# Redesigning a nanobody against KaiB, swap by swap

The target is the circadian clock protein KaiB from a Deltaproteobacteria bacterium.

Target sequence: MEGHANGKEGHLLRMRLFVAGNQPNSRLARETLERIWQEHLRDRCVLEVVDVLEDFRPALEEKVFVAPTLVIYEASSQIRLVGSLSEPSRLLNLLGIQGEAKRA

Starting nanobody, numbered sequentially along the chain: QVQLVESGGGLVQPGGSLRLSCAASGFTFSDYWMNWYRQVPGQGLEWVTSIETDGTTRYADSVKGRFTVSRDNPKSTVSLQMNSLKPEDTGVYYCMARRGIFGGPEHWGQGTQVTVSS

Co-folded model of the target and the binder:
């Protein structure tokens, strides 16, 4: 009966962080996410940073209208976290690492 | 011992409704992300819907607008209201619990059969 929810894609989680250059909220989100990625996620996910000031088309395709926005591609769906990630507890909880390890 | 038990499956005509329930025990239910998957004949295991610890819901495109997931933390249950059922919704429906995307092992129920046929 043991199912594996990851049968098609394996264990690597895709994430995209949409930012607007070095604007303050985009910089804070990038810095926060990169720290969490280095501490907990390096072997577990693929992180892409998309700067909408350089190329807005990926944001239009994903219907991302606010920067910064983090999109997590889980199963056949998307989880979206809008804003600077200044309080990263929602992200850590969604990733399931808050109870497993010390906070980043 | 972690246990998830699905119920509420059955035979229904196209356009009908069913409500599935998943009763959980052996863990702190409110800390767990609850999920519904289905095994459709001739197709692999398919994600249907998820409900996070804060009640946030997500749905596969094929069921949006027809299915509604909910949770009752005091009763340690998650429910799936399925409306406007179609033959392609036929399958074995499983609930699954985990603490998050990377949060330890997945816990699976044994499944409940849903058959949509005229």

Every structure and outcome here is a computed prediction, not a measurement.

## Step 1: F102L

Problem: The binder's Phe102, in CDR3, rests against target Leu13, Leu41, Arg44, Leu95 and Ile97. Does F102L give a better predicted binder than the starting design?

Solution: Yes, it is predicted to bind better, and the swap is kept. Leu102 gives up target Leu41 and Ile97, retains a backbone hydrogen bond to Leu95 and adds one to Arg44. Binder Gly103 also bonds to the Leu95 backbone, so a smaller side chain may let the loop settle more snugly.

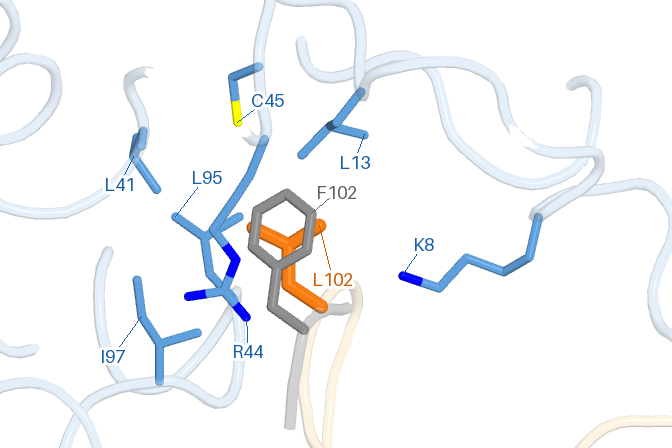
F102L, with the old side chain gray, the new one orange, and target residues including Leu13, Arg44 and Leu95 blue. Only one of the repeated predictions is pictured each time, with dashes for its possible hydrogen bonds; only those that persist from model to model count as bonds in the text.

## Step 2: I101L/L102I

Problem: Binder Ile101 touches target Leu13, Glu74, Ile79 and Leu95, while Leu102 meets target Leu13, Arg44 and Leu95. What does I101L/L102I do to predicted affinity?

Solution: It leaves it about the same, so neither swap is kept. Leu101 adds packing against target Ile72 and Leu94 but loses a backbone bond to Leu95, and Ile102 reaches target Ile97. This greasy patch seems to tolerate aliphatic side chains of similar size.

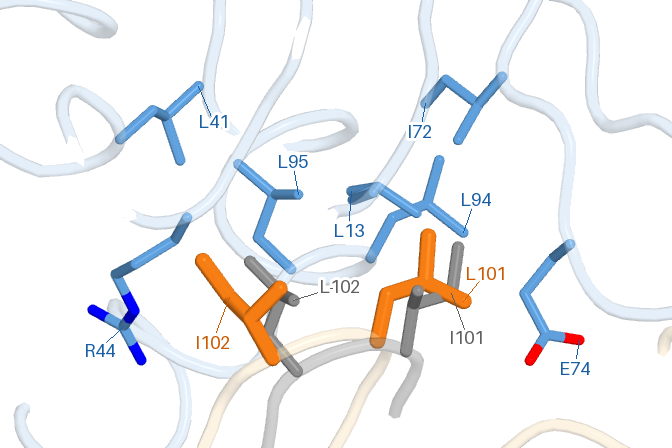
I101L/L102I beside target Leu13, Arg44, Ile72, Leu94 and Leu95.

## Step 3: T56R/R98K

Problem: Binder Thr56, in CDR2, has no steady partner, and Arg98, in CDR3, forms a salt bridge with target Glu74. Would T56R/R98K leave predicted binding unaffected?

Solution: No, predicted binding rises, and both swaps carry forward. Lys98 preserves the salt bridge, Arg56 lies against target Arg90 despite their like charges, and binder Ile101 loses target Ile79. These contacts don't explain the gain, and neither swap can be credited alone.

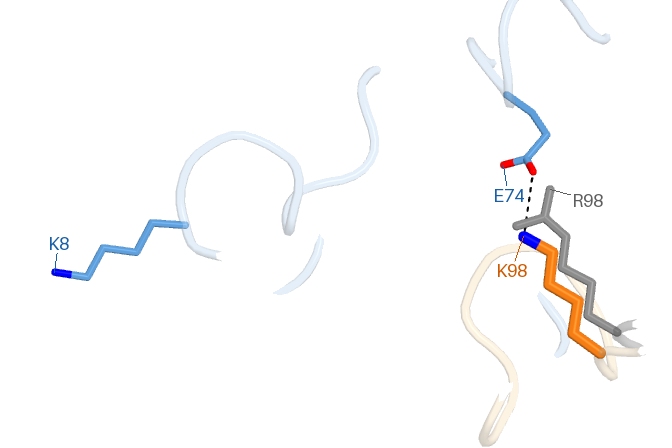
R98K with target Lys8 and Glu74.

## Step 4: R99I/G100S

Problem: In CDR3, Arg99 grazes target Asn93 and Gly96, and Gly100 skims target Leu94, Leu95 and Gly96. True or false: R99I/G100S weakens predicted binding?

Solution: True, modelled binding is weaker, and the pair is dropped. Ser100 hydrogen-bonds to the backbone of target Leu95, but the pose shifts, and binder Leu102 and Gly103 lose their own backbone bonds to that residue. The new bond probably fails to repay the disturbance.

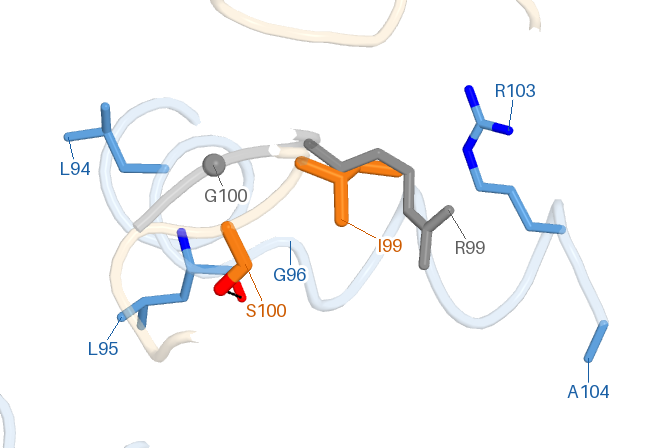
R99I/G100S near target Leu94, Leu95 and Gly96.

## Step 5: I101L/L102F

Problem: Binder Ile101 and Leu102 both lean on target Leu13 and Leu95. With I101L/L102F, is the binder expected to become less sticky?

Solution: Yes, far less sticky in the prediction, so the best design so far stands. Leu101 adds packing against target Leu94 and Phe102 reaches target Leu41, but binder Gly103 loses its backbone bond to Leu95. Step 1 makes the aromatic ring the likelier cause, though Leu101 may contribute.

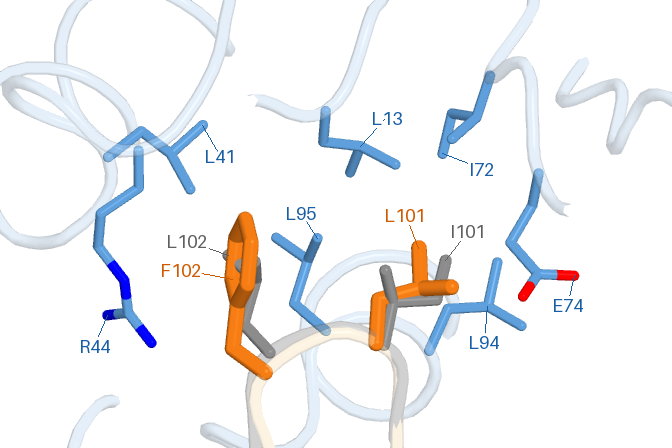
I101L/L102F among target Leu13, Leu41, Arg44, Leu94 and Leu95.

## Step 6: R56T/R58N

Problem: In CDR2, Arg56 adjoins target Arg90, while Arg58 lies against target Ile79 and hydrogen-bonds to Ser77 and the Glu74 backbone. How would R56T/R58N change the modelled interaction?

Solution: It would greatly weaken it, and the pair is discarded. The variant has no reliable placement on the target. Earlier designs docked with Thr56, so suspicion falls on Asn58, which lacks arginine's reach and charge.

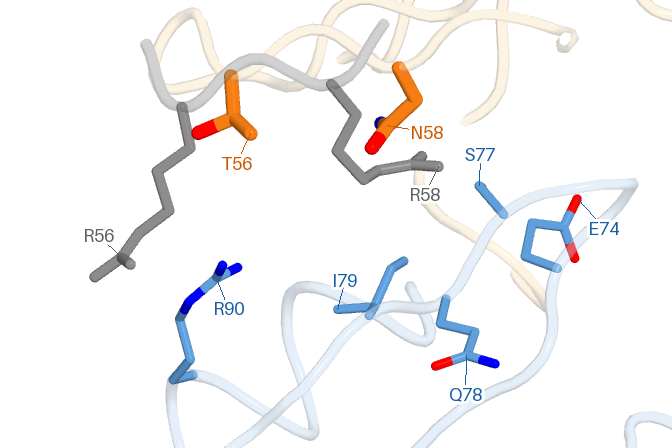
R56T/R58N with target Glu74, Ser77, Ile79 and Arg90.

## Step 7: L102Y

Problem: Binder Leu102 sits against target Leu13, Arg44 and Leu95. Is the L102Y version a better predicted binder than the best design so far?

Solution: No, it is predicted to be much poorer, and leucine stays. Tyr102 reaches target Leu41 and hydrogen-bonds to the Arg44 backbone, yet binder Gly103 loses its bond to target Leu95. As with phenylalanine, the ring appears to buy contacts at the expense of the loop's backbone fit.

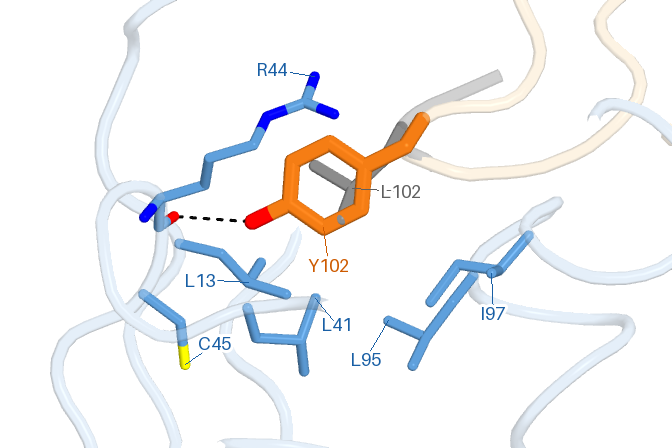
L102Y among target Leu13, Leu41, Arg44 and Leu95.

## Step 8: I101F/G103Y

Problem: Binder Ile101 contacts target Leu13, Glu74 and Leu95, and Gly103 pairs with the Leu95 backbone. What does I101F/G103Y do to predicted affinity?

Solution: It reduces it sharply, and neither swap is kept. No trustworthy bound arrangement emerges. Two added rings may crowd a loop that lies close to the target, but their effects can't be separated.

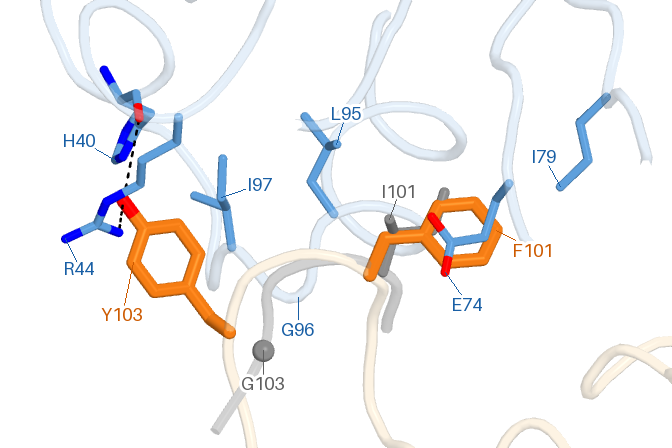
I101F/G103Y near target Arg44, Glu74, Ile79 and Leu95.

## Step 9: E52Q/E106Y

Problem: Glu52, in CDR2, forms a salt bridge with target Arg90, and Glu106, in CDR3, hydrogen-bonds to target His4. Is it true that E52Q/E106Y leaves predicted binding unaffected?

Solution: No, predicted binding rises, making this the best design so far. Gln52 only brushes target Ile79 and Leu94, and Tyr106 hardly reaches target Asn6. Binder Ile101, however, gains target Ile72, Ile79 and a backbone bond to Leu95, while binder Arg56 and Leu102 shed some contacts. Removing the two charges may let Ile101 seat better, though neither swap is tested alone.

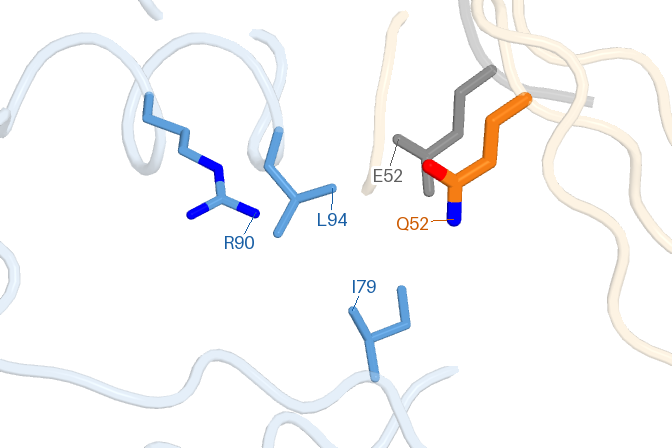
E52Q beside target Ile79, Arg90 and Leu94.

## Step 10: W33L/L102N

Problem: Trp33, in CDR1, covers target Ile79 and Leu94, and binder Leu102 touches target Leu13 and Arg44. True or false: W33L/L102N makes a weaker predicted binder?

Solution: True, it is predicted to be far weaker, and both swaps are dropped. Where it would sit is uncertain. Shrinking one hydrophobic side chain and making another polar plausibly leaves the target's greasy surface poorly covered.

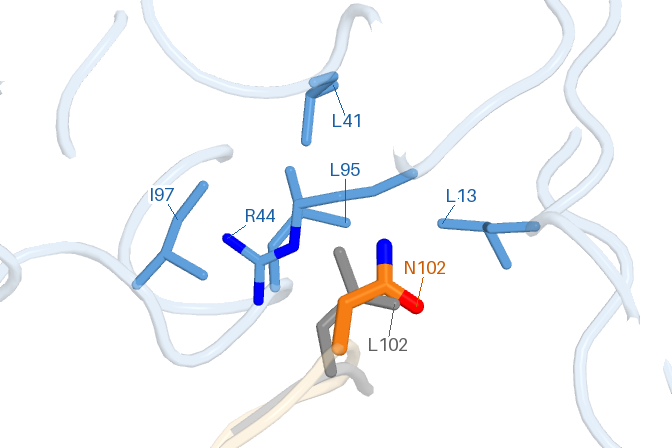
L102N overlaid on the earlier design's pose, with target Leu13, Arg44 and Leu95.

## Step 11: I101P/Y106T

Problem: Binder Ile101 nestles among target Leu13, Ile72, Glu74 and Ile79 and bonds to the backbones of Leu94 and Leu95, while Tyr106 grazes target Asn6. Does I101P/Y106T make the modelled binder less sticky?

Solution: Yes, predicted stickiness falls steeply, and the pair is set aside. There is no dependable pose to inspect. Proline lacks a backbone NH and restricts the chain, so it could disrupt the backbone pairing, although Thr106 may also matter.

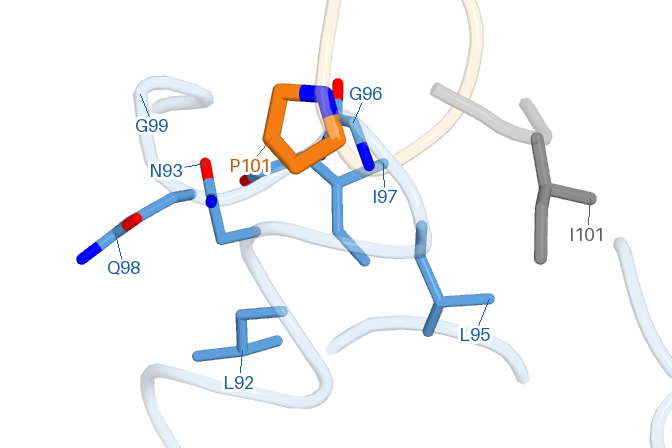
I101P overlaid on the earlier design's pose, near target Asn93, Leu95 and Gly96.

## Step 12: R56W

Problem: Binder Arg56 now has no lasting contact with the target. How would R56W change the predicted interaction?

Solution: It likely wouldn't change it, and arginine stays. Trp56 finds no steady partner either, which probably explains why such different side chains are interchangeable here.

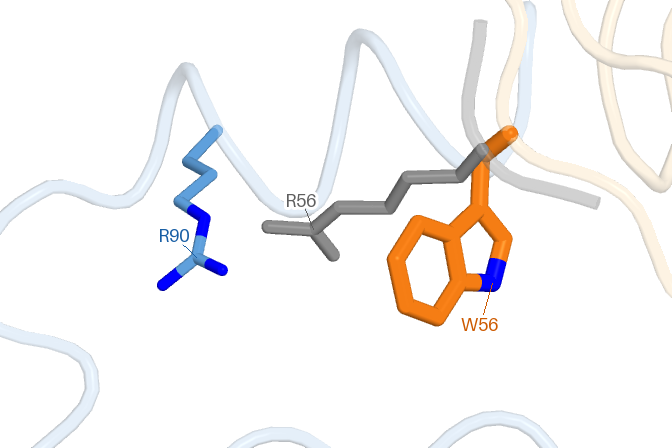
R56W with target Arg90.

## Step 13: G100L/L102R

Problem: Binder Gly100 skims target Leu94, Leu95 and Gly96, and Leu102 rests on target Leu13 and Arg44. Does G100L/L102R give a better predicted binder?

Solution: No, it gives a far poorer one in the prediction, and it is not kept. The variant cannot be placed with confidence. Leu100 may crowd the loop, while Arg102 would bring positive charge to a hydrophobic patch beside target Arg44.

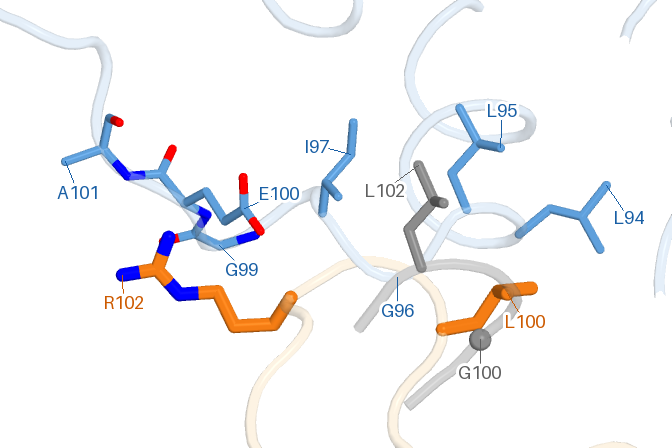
G100L/L102R overlaid on the earlier design's pose, with target Leu94, Leu95, Gly96 and Ile97.

## Step 14: R56E/R58T

Problem: Binder Arg56 has no steady partner, whereas Arg58 touches target Ile79 and holds Glu74 through a salt bridge and a hydrogen bond to its backbone. What does R56E/R58T do to expected affinity?

Solution: It reduces it greatly, so both arginines remain. No convincing docking is found. Since position 56 accepts varied residues, losing Arg58 is the likelier cause, though a negative charge at 56 is never tested alone.

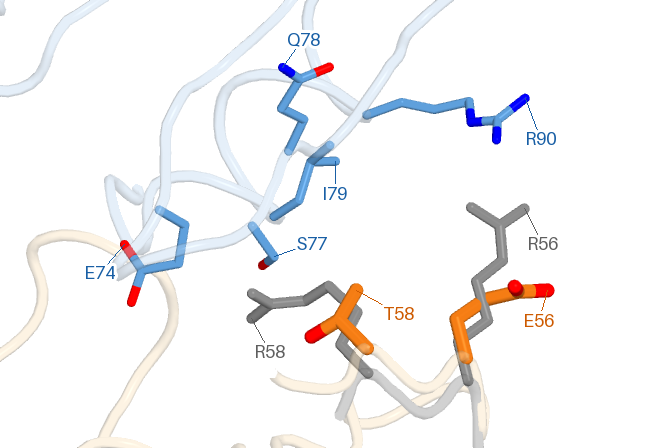
R56E/R58T near target Glu74, Ser77, Ile79 and Arg90.

## Step 15: G103A

Problem: Binder Gly103 lightly touches target Leu95 and Gly96. Would G103A leave predicted binding unaffected?

Solution: No, predicted binding drops a long way, and glycine stays. Ala103 presses against target Gly96, and binder Leu102 regains packing with target Leu95, so the contacts don't explain the loss. The loop may need a backbone shape or close approach that suits only glycine.

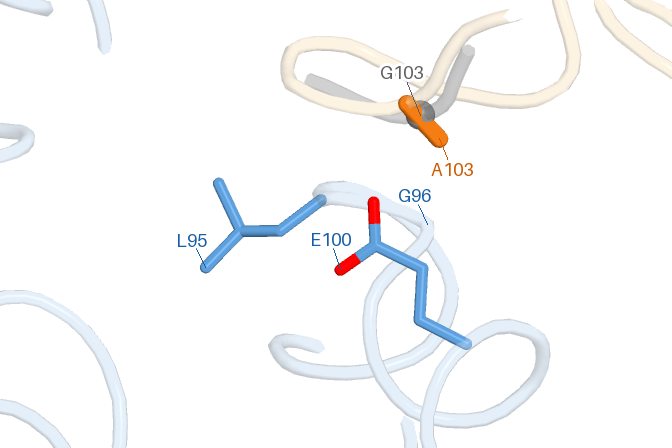
G103A beside target Leu95, Gly96 and Glu100.

## Step 16: K98N/Y106T

Problem: Binder Lys98 forms a salt bridge with target Glu74, and Tyr106 just reaches target Asn6. True or false: K98N/Y106T weakens modelled binding?

Solution: True, it becomes much weaker in the model, and the pair is dropped. The bound position is unresolved. Neutral asparagine cannot form the salt bridge, a plausible cause, but Y106T also appears in step 11 and may share the blame.

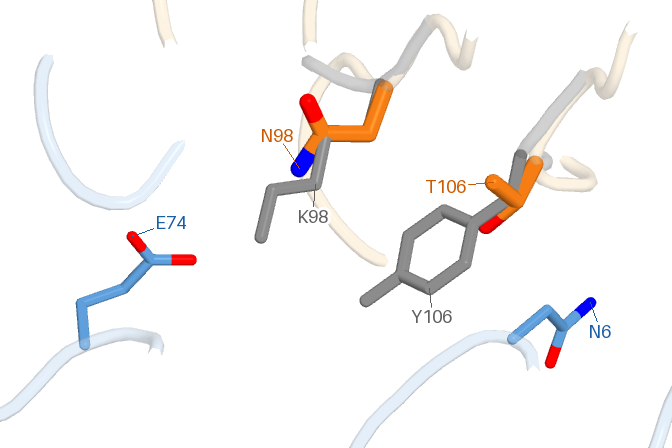
K98N/Y106T overlaid on the earlier design's pose, with target Asn6 and Glu74.

## Step 17: G100N

Problem: Binder Gly100 makes only glancing contact with target Leu94, Leu95 and Gly96. With G100N, is the binder predicted to become less sticky?

Solution: Yes, it is predicted to be far less sticky, so glycine remains. Asn100 settles against target Leu95 and Gly96, but binder Ile101 and Leu102 lose their backbone bonds to Leu95. As with serine in step 4, a side chain here seems to pull the loop out of register.

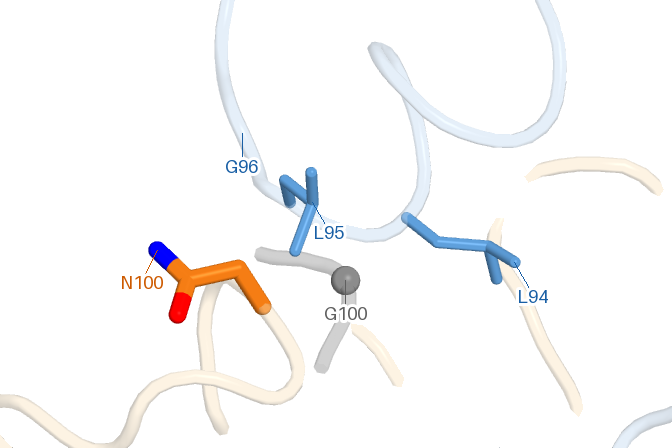
G100N beside target Leu94, Leu95 and Gly96.

## Step 18: R58Y/Y106D

Problem: Binder Arg58 engages target Glu74 and Ile79, while Tyr106 brushes target Asn6. How would R58Y/Y106D change the computed interaction?

Solution: It would weaken it severely, and neither swap is kept. The prediction offers no reliable pose. Removing a positive charge and adding a negative one may both hurt, and tyrosine cannot replace the salt bridge to target Glu74.

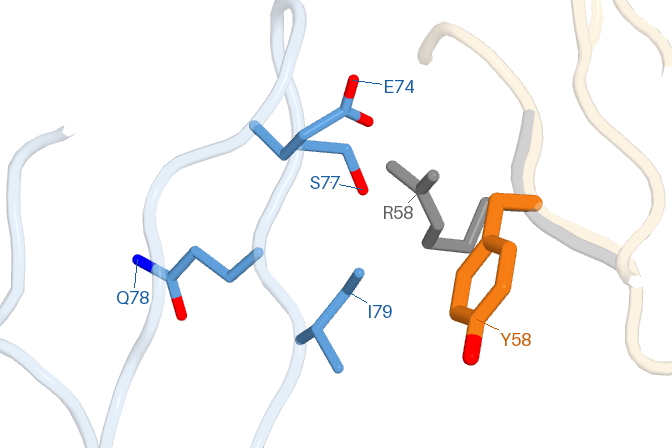
R58Y overlaid on the earlier design's pose, with target Glu74, Ser77 and Ile79.

## The final design and what KaiB wants

The overall best carries E52Q/T56R/R98K/F102L/E106Y, from steps 1, 3 and 9. It is predicted to bind far better than the start, with moderate confidence in the modelled interface.

Final sequence: QVQLVESGGGLVQPGGSLRLSCAASGFTFSDYWMNWYRQVPGQGLEWVTSIQTDGRTRYADSVKGRFTVSRDNPKSTVSLQMNSLKPEDTGVYYCMAKRGILGGPYHWGQGTQVTVSS

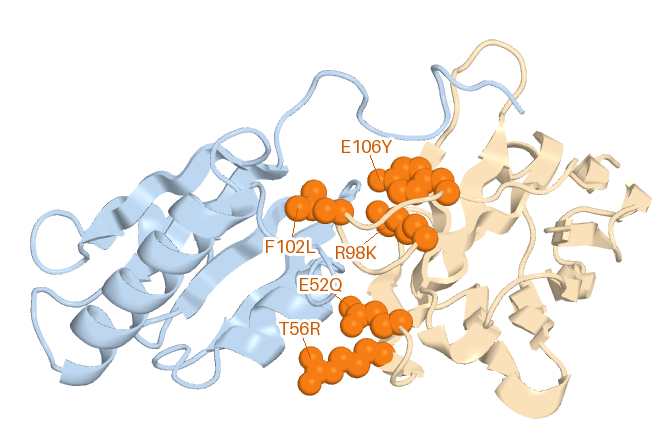
The final complex, with the target pale blue, the binder pale orange and side chains that differ from the start as orange spheres.

The predictions favor a CDR3 that pairs its backbone with target Leu94 and Leu95 and offers medium-sized aliphatic side chains at 101 and 102. Binder Ile101 fills the patch around target Leu13, Ile72 and Ile79, while Leu102 lies against target Leu13 and Arg44. The flanking binder positions, 100 and 103, do best as glycine.

Around that loop, the predictions favor positive charges at binder Arg58 and Lys98 facing target Glu74, though this evidence comes from paired swaps. Binder Trp33 covers target Ile79 and Leu94, and the untested framework Trp47 rests on target Ala75 through Ser77. Neutral residues at binder 52 and 106 together outdo two glutamates, and position 56 looks permissive.

The predictions argue against aromatic rings at binder 102 and added bulk at 100 or 103. Paired swaps also warn against polar or charged residues at 102, proline or phenylalanine at 101, and losing the charges near target Glu74. Above all, they favor preserving the loop's backbone fit over adding side-chain contacts.